The target was a WXG100 family type VII secretion target protein from Bacillaceae, possibly a single domain of it.

Target sequence: MSNIRLNPDELEGYAANYSRKAEDINGTIVELTQLTTNLGDLWEGEAFQAFFDQFEELKPSFLSMVELLQKIDQQLVSTAGALRDADTNVAGQIRA

Starting antibody Fv, numbered sequentially along each chain: VH: QVQLVESGGGVVQPGRSLRLSCAASGFTFRRYHMHWVRQAPGKGLEWVAVIYRDGSDIYYTDSVKGRFTISRDNSKNTLYLQMNTLRAEDTAVYYCARLNMGITPQLVQYMDVWGKGTTVTVSS VL: DIQMTQSPSSLSASVGDRVTITCRASQSILYILNWYQQKPGKAPKLLIYAVNYLESGVPSRFSGSGSGTDFTLTISSLQPEDFATYYCQQYNRYLATFGGGTKVEIK

Modelled complex:
């Protein structure tokens, strides 16, 4: 019985999607940082400083999510490569 | 060895077309985003275009939008730049570059492998 | 979009000198500032990525620093083979922007 269950090309497709989401989130963090910096030129007082401090405290959590998504990408690519290298599973059984 | 080799440059008249190729070897081409970067004579580096590793996302610098088309064939390990409606300001050495991405400790992106370049001259 | 301004545009220094090249972004950038070296007639070569990470095979006399809008490439003891043009580069989402370059000449 030759049931193909895992396709390396599909794994790389999922990997690319995770990488794209990581790039999108990272870019949004950059844009929000710039927006918040620009707002600081217009907004004076303790309320803005409290807002800015909270934004800076949360930023590392978003960057950790970016890192996680990139690790998922790397793992999925590594798994796809291993499947292509495994002759018993690759020889015409894995759909491209 | 990891290598990128550009070809297809030449001398052409304004309004004409050229197609550049970039042949990749020594690495798994389909896993990397690819860029074109150009350098006019005596000038600095100018980014031209990027294509994502799966071919899905494509971006251009404003001065070439609508005239240049980046593409890739992952089965041939080759990156392309179709340059239509060429202008004198497109005269440059054109490099292809591999984008590497890593986690240190956040997402980082850099062009770690460059080709030797191919020269495009647009003159009457 | 983000513009990168390098200074100086050129400099002359002696072997052994400490050389500092600056790059200023028109807007704050987070972490993706790279440095490239280009020798005459050659393709650019990556030196430093993500502000301060040294690419493999790059001598330890090269270092990078900075944050926000101001970034610096330092050569702690200039060598004859360091004669080249140096470019900073930011990468923001899908766009790459290079500085205008700094030509380093040996006296």
């Amino acid at each position: 019985m030759s049931n193909i269950r895992l396709n390396p090309d599909e794994l790389e497709g999922y990997a690319a999607n995770y990488s794209r989401k990581a790039e999108d989130i990272n870019g949004t963090i950059v844009e929000l940082t710039q927006l918040t910096t620009n707002l600081g030129d217009l907004w004076e007082g303790e309320a803005f400083q409290a807002f800015f401090d909270q934004f800076e405290e949360l930023k590392p959590s978003f960057l950790s999510m970016v890192e996680l998504l990139q690790k998922i990408d790397q793992q999925l690519v590594s798994t796809a490569g291993a499947l292509r290298d495994a002759d018993t599973n690759v020889a015409g059984q894995i759909r491209a | 060895q990891v290598q990128l080799v550009e070809s297809g440059g030449g001398v052409v008249q304004p309004g004409r077309s050229l197609r550049l190729s970039c042949a990749a070897s020594g690495f798994t081409f389909r896993r990397y985003h690819m860029h074109w970067v150009r350098q006019a004579p005596g000038k600095g580096l100018e980014w031209v275009a990027v294509i994502y590793r799966d071919g899905s996302d494509i971006y251009y610098t404003d001065s070439v939008k609508g005239r240049f088309t980046i593409s890739r064939d992952n089965s041939k390990n080759t990156l392309y730049l179709q340059m239509n409606t060429l202008r004198a300001e497109d005269t440059a050495v054109y490099y292809c570059a591999r984008l590497n991405m890593g986690i240190t400790p956040q997402l980082v992106q850099y062009m770690d492998v460059w080709g030797k370049g191919t020269t495009v001259t647009v003159s009457s | 979009d983000i513009q990168m301004t390098q200074s100086p545009s050129s400099l002359s220094a002696s072997v052994g000198d400490r050389v500092t090249i600056t790059c200023r972004a028109s807007q704050s950038i987070l972490y993706i500032l790279n440095w490239y070296q280009q020798k005459p007639g050659k393709a650019p070569k990556l030196l430093i990525y993500a502000v301060n990470y040294l690419e493999s095979g790059v001598p330890s006399r090269f270092s990078g620093s900075g944050s926000g809008t101001d970034f610096t490439l330092t050569i702690s003891s200039l060598q004859p083979e360091d004669f080249a043009t140096y470019y900073c580069q930011q990468y923001n989402r899908y766009l790459a922007t290079f500085g205008g370059g700094t030509k380093v000449e040996i006296k």

All structures and outcomes described here were computed, and none was measured in an experiment.

The first design combined heavy-chain R31→E with light-chain L30→Y and N92→W, and was predicted to weaken binding. Heavy-chain R31 had formed a salt bridge with target E12, while light-chain L30 had rested against target I29 and V30. No reliable pose emerged afterward. Placing an acid near E12 or crowding V30 with aromatic rings could each have been responsible.

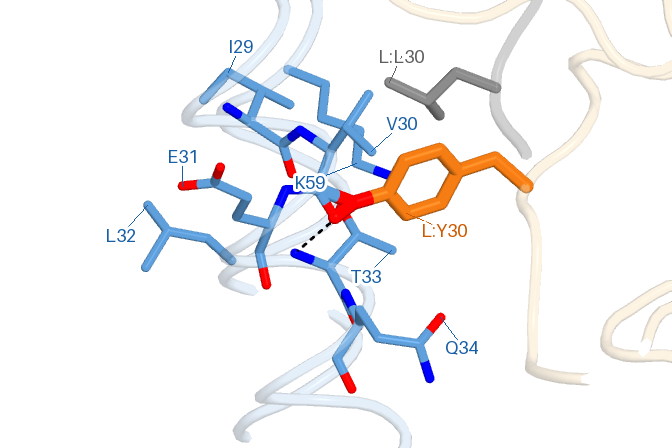
Light-chain L30→Y near target I29, V30, T33 and K59, with the old side chain in gray, the new one in orange and target residues in blue. The close-ups each come from a single predicted structure, whose polar contacts are dashed; a bond that most other predictions lack is treated as absent in the text.

Heavy-chain R30→K and R31→K together were predicted to weaken binding. Both arginines had paired with target E12, and the lysine version could not be placed with confidence. Lysine retains the charge, so the loss may have reflected arginine's longer reach or its broader hydrogen-bonding group.

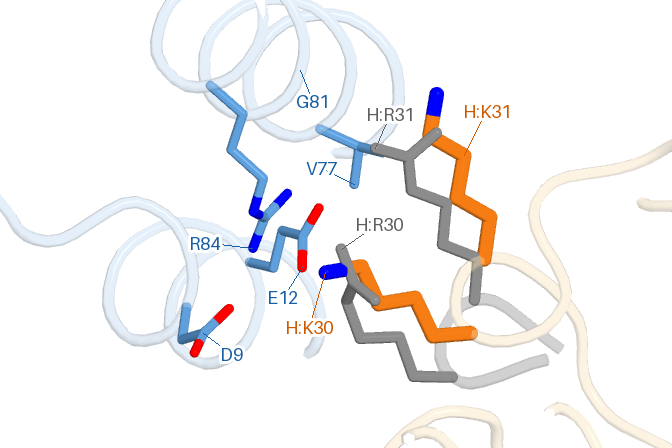
Heavy-chain R30→K and R31→K near target D9, E12, V77 and R84.

With heavy-chain R53→S, predicted binding stayed about the same. The arginine's contact with target A16 and salt bridge to D73 disappeared, and the pose shifted. Heavy-chain R30 and R31 traded their E12 salt bridges for hydrogen bonds to the target backbone at D9 and E12, which perhaps compensated. The starting antibody remained the working design.

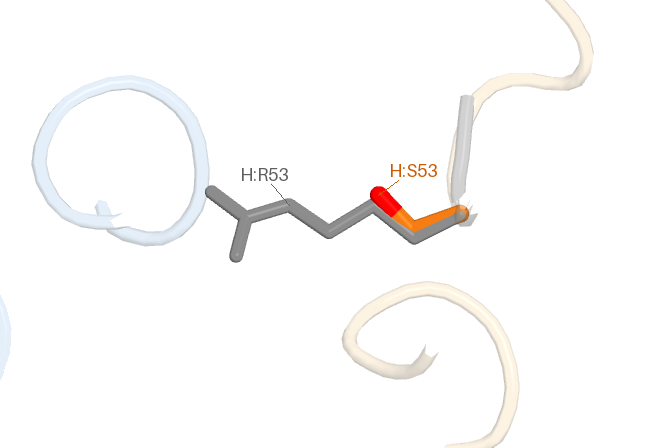
Heavy-chain R53→S, with the old binder superimposed on the new pose and no target residue near enough to draw.

Pairing heavy-chain I103→R with light-chain R93→E was predicted to weaken binding. The isoleucine had lain against target E67, Q70 and K71, and the arginine had formed a salt bridge with target E31. The new pose was too uncertain to interpret. Repulsion between light-chain E93 and the acidic target surface was a plausible cause, although neither substitution was tested alone.

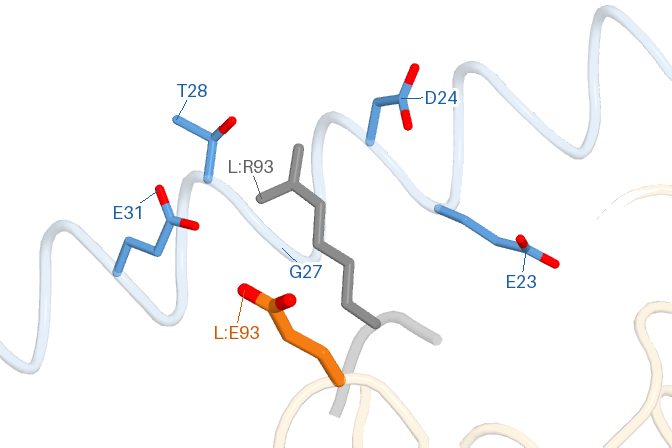
Light-chain R93→E near target E23, D24, G27 and E31.

The next design, heavy-chain H33→N with light-chain N92→V, was predicted to strengthen binding. Light-chain N92 had only grazed target V30, whereas valine settled against it, a sensible match of two small hydrophobic side chains. Heavy-chain position 33 lost its hydrogen bond to target E23, and heavy-chain M101 gained contact with target Q70. Better packing may have outweighed the lost bond, and both substitutions entered the working design.

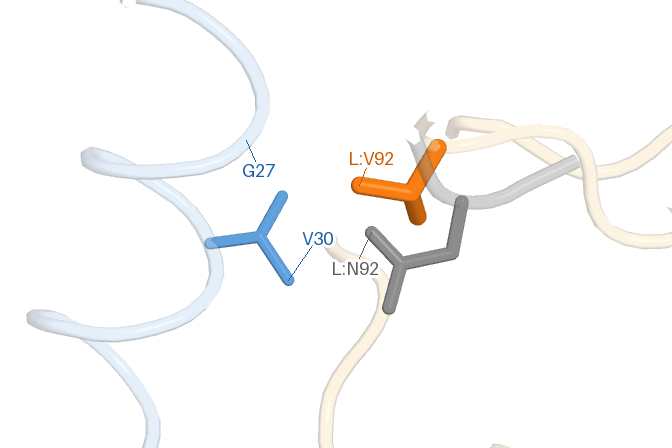
Light-chain N92→V beside target G27 and V30.

Light-chain Y91→F left predicted binding essentially unchanged. The tyrosine had brushed target E23, while phenylalanine made no lasting contact, and heavy-chain M101 no longer lay against target Q70. The hydroxyl apparently contributed little, and the substitution was not kept.

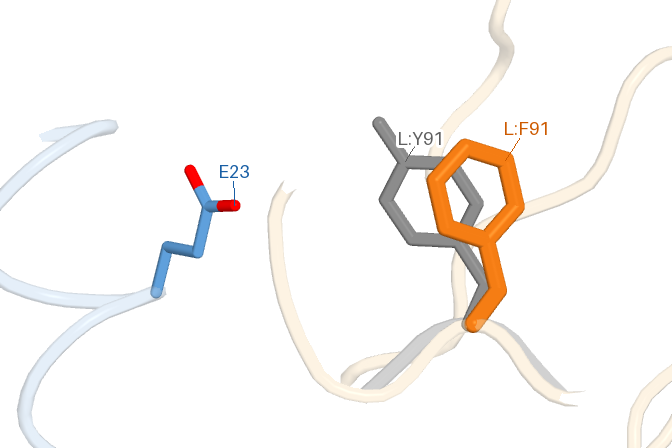
Light-chain Y91→F near target E23.

Heavy-chain R30→M with light-chain L30→N made little difference to predicted binding. Methionine gave up the salt bridge to target E12 but still leaned on that residue, and it removed a positive charge near target R84. Asparagine made only glancing contact where leucine had covered target V30 and T33. The pair was set aside, but it suggested that heavy-chain position 30 could manage without a charge.

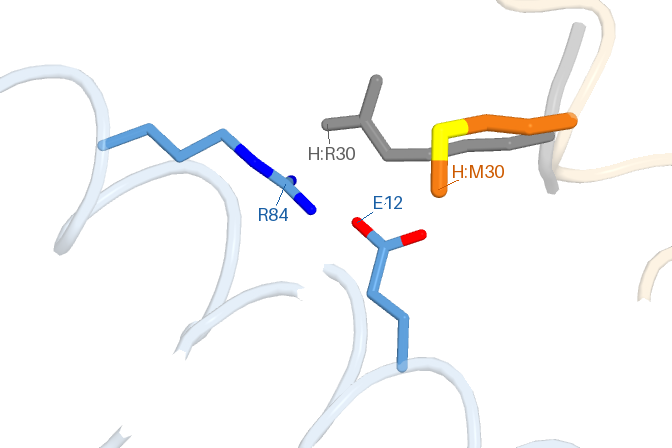
Heavy-chain R30→M near target E12 and R84.

Heavy-chain R30→G and T104→N were predicted to weaken binding greatly, and no dependable pose was found. Unlike methionine, glycine left no side chain to lie against target E12, and it may have loosened CDR-H1. The threonine had only skimmed target E67, but its replacement could also have disturbed CDR-H3.

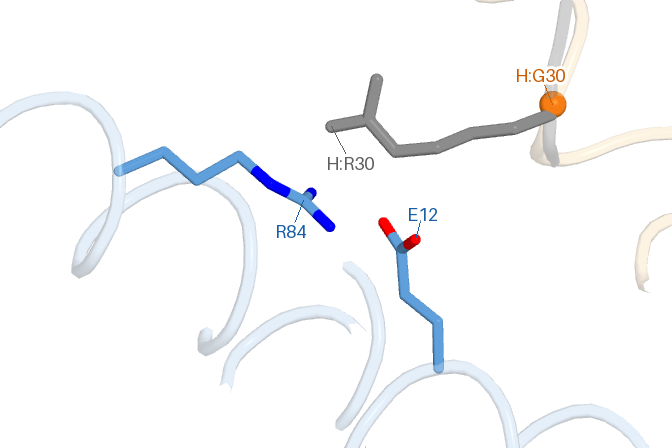
Heavy-chain R30→G near target E12 and R84.

On its own, heavy-chain T104→G was predicted to strengthen binding, and it joined the working design. Both threonine and glycine made only marginal contact with target E67, so the contacts did not explain the gain. Glycine permits backbone angles that a branched residue resists, and it may have let CDR-H3 sit more comfortably.

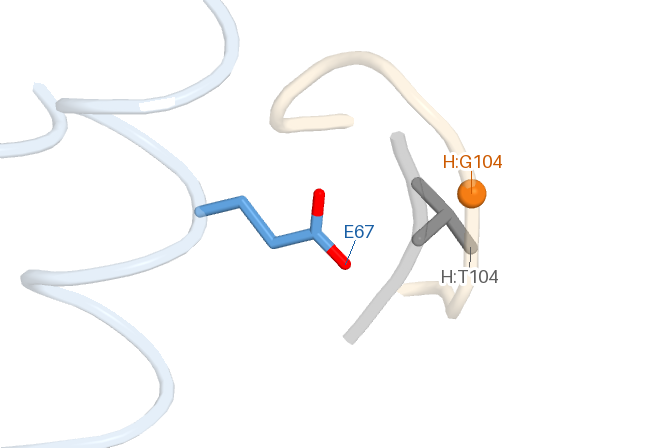
Heavy-chain T104→G near target E67.

Predicted binding held steady with light-chain I32→T. Isoleucine had lightly touched target N26 and V30, and the smaller threonine reached only N26, while light-chain L30 picked up contact with target I29. This position seemed peripheral, and isoleucine stayed.

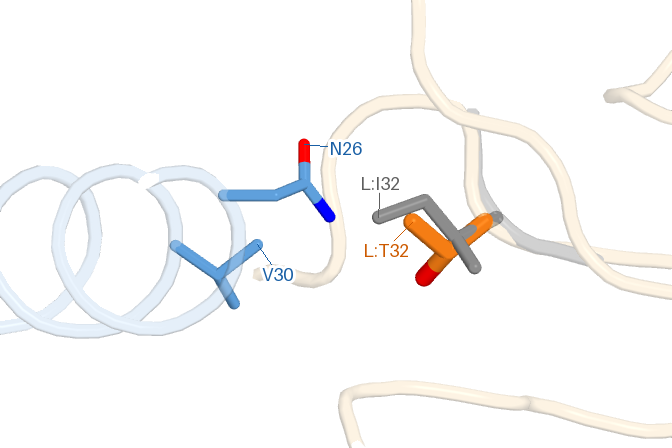
Light-chain I32→T near target N26 and V30.

Heavy-chain Y110→F likewise had no appreciable effect on predicted binding and was not adopted. Neither ring engaged the target consistently, so removing the hydroxyl cost no interface bond.

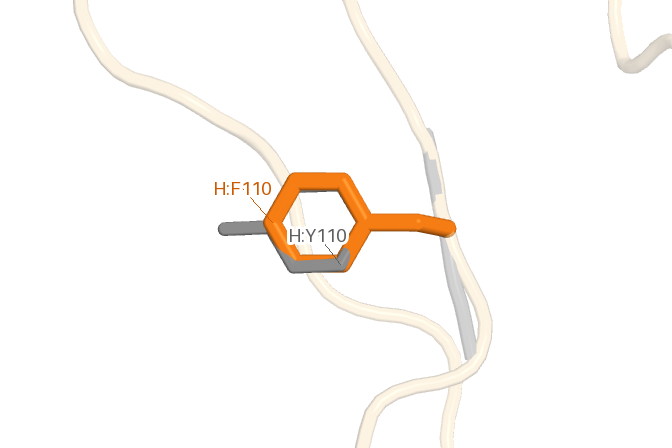
Heavy-chain Y110→F, with no target residue close enough to draw.

A design carrying heavy-chain G55→P and M101→Q with light-chain N52→D was predicted to strengthen binding. Methionine had simply rested on target Q70, whereas glutamine hydrogen-bonded to it, amide to amide. The other two positions had no stable target contact before or after, though proline might have stiffened CDR-H2. Heavy-chain R31 also moved against target E12, and heavy-chain R53 lost a bond to the backbone of target A15. All three substitutions were carried forward, with their separate effects unresolved.

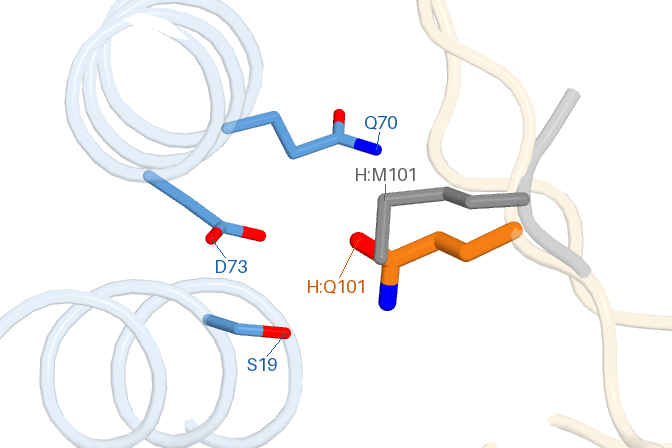
Heavy-chain M101→Q near target S19, Q70 and D73.

Heavy-chain G102→T with Q109→L was predicted to leave binding about where it was. The backbones of heavy-chain T102 and G104 gained hydrogen bonds to target Q70, and heavy-chain P105 came to rest on target L63. However, leucine could only lie against target E23, where glutamine had hydrogen-bonded. Gains and losses may have canceled, and the working design did not change.

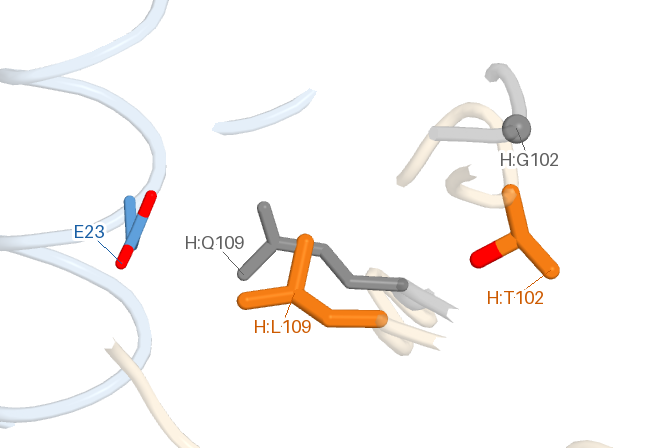
Heavy-chain Q109→L and G102→T, shown with target E23.

For heavy-chain Y52→G with R53→V, the prediction was much weaker binding. Tyrosine had covered target R20 and E23 and hydrogen-bonded to E23, and glycine did neither. Valine kept contact with target A16 but lost the D73 salt bridge, while heavy-chain R31 switched its pairing from target E12 to D73. Because serine at heavy-chain position 53 had been tolerated earlier, loss of the tyrosine was the likelier cause, though it was not isolated.

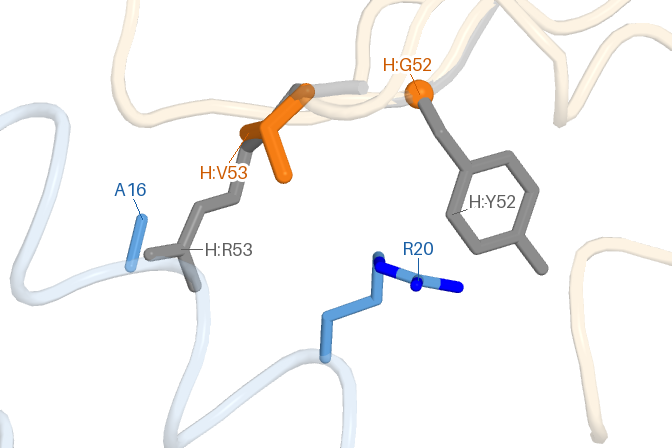
Heavy-chain Y52→G and R53→V near target A16 and R20, with the old binder superimposed on the new pose.

Heavy-chain I103→F and P105→L produced no clear change in predicted binding. Isoleucine had no persistent target contact at this stage, and phenylalanine merely brushed target Q74. Leucine, like proline, just reached target L63. The added hydrophobic bulk found little to bury and was not retained.

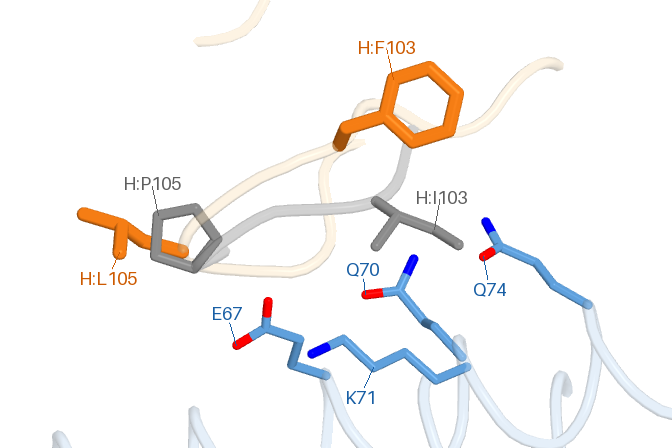
Heavy-chain I103→F and P105→L near target E67, Q70, K71 and Q74.

Light-chain L30→D was neutral for predicted binding. Leucine's contacts with target V30 and T33 gave way to a salt bridge with target K59, and heavy-chain R30 gained packing against target E12. Exposed ion pairs must compete with water, which may explain why the exchange came out even. The working design kept leucine.

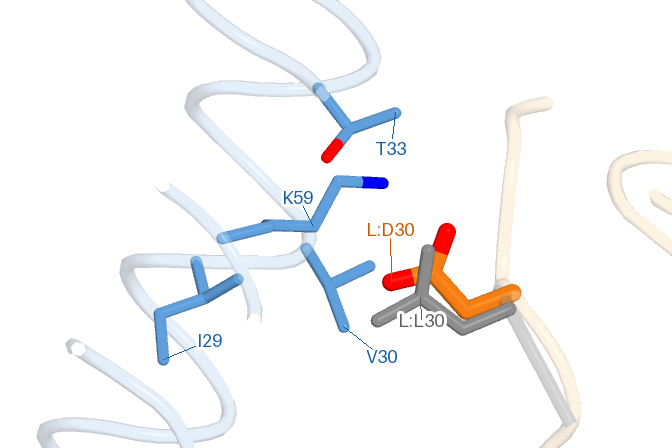
Light-chain L30→D near target I29, V30, T33 and K59.

Combining heavy-chain I58→K and I103→S with light-chain I32→T also left predicted binding much as before. Neither heavy-chain position held the target before or after, and the light-chain substitution removed only faint contacts with target N26 and V30. Polar residues were evidently tolerated at these sites, but none was carried forward.

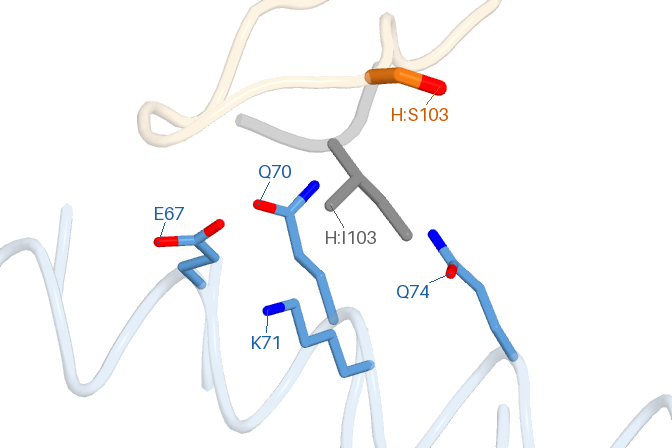
Heavy-chain I103→S near target E67, Q70, K71 and Q74.

Heavy-chain G102→T with light-chain L95→R was predicted to strengthen binding, and both were kept. Where glycine had made no steady contact, the threonine's backbone again bonded to target Q70. This time heavy-chain Q109 remained, and it added packing against target E23. Light-chain position 95 stayed clear of the target with either side chain. Keeping the glutamine may have let the new bond pay off, but an indirect effect of the arginine could not be excluded.

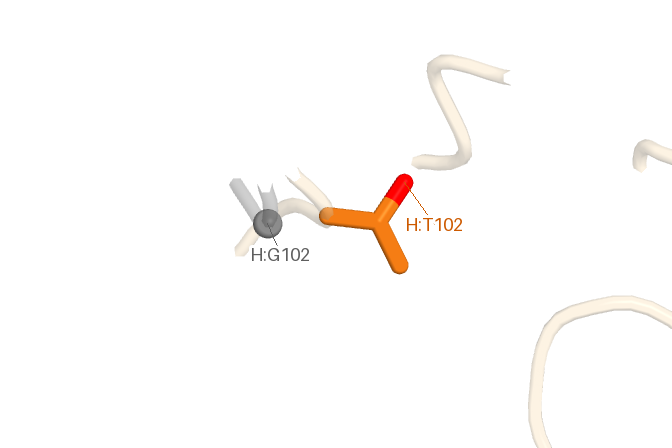
Heavy-chain G102→T, with no target residue near enough to draw.

This design was the best overall, with a confidently modelled interface and much stronger predicted binding than the start. It carried heavy-chain H33→N, G55→P, M101→Q, G102→T and T104→G, together with light-chain N52→D, N92→V and L95→R.

Final sequence: VH: QVQLVESGGGVVQPGRSLRLSCAASGFTFRRYNMHWVRQAPGKGLEWVAVIYRDPSDIYYTDSVKGRFTISRDNSKNTLYLQMNTLRAEDTAVYYCARLNQTIGPQLVQYMDVWGKGTTVTVSS VL: DIQMTQSPSSLSASVGDRVTITCRASQSILYILNWYQQKPGKAPKLLIYAVDYLESGVPSRFSGSGSGTDFTLTISSLQPEDFATYYCQQYVRYRATFGGGTKVEIK

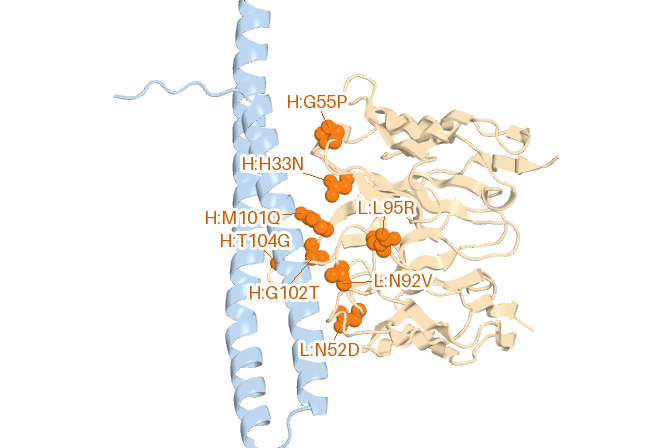
The final complex, with the target in pale blue, the binder in pale orange and side chains that differ from the start as orange spheres.

The predictions favored a binder that met this helical target's charged side chains with complementary ones. Heavy-chain R30 and R31 paired with target E12, heavy-chain R53 with target D73, heavy-chain D57 with target R20, and light-chain R93 with target D24 and E31. Not every salt bridge was essential, since designs with methionine at heavy-chain position 30 or serine at 53 held their ground. Around target R20 and E23, the preferred arrangement kept the aromatic heavy-chain Y52 and Y59 and the hydrogen-bonding Q109.

At target Q70, the favored CDR-H3 offered backbone hydrogen bonds from heavy-chain T102 and G104, with L107 lying across target A22, N26, V66 and Q70. Target V30 suited modest aliphatic side chains such as light-chain V92 and L30, although the latter position also accepted asparagine or aspartate.

The predictions argued against reversing the charge at heavy-chain R31 or light-chain R93, replacing both CDR-H1 arginines with lysine, reducing heavy-chain R30 or Y52 to glycine, and putting large aromatic rings beside target V30. Each of these warnings came from a design with several substitutions, so none established the cost of a single change.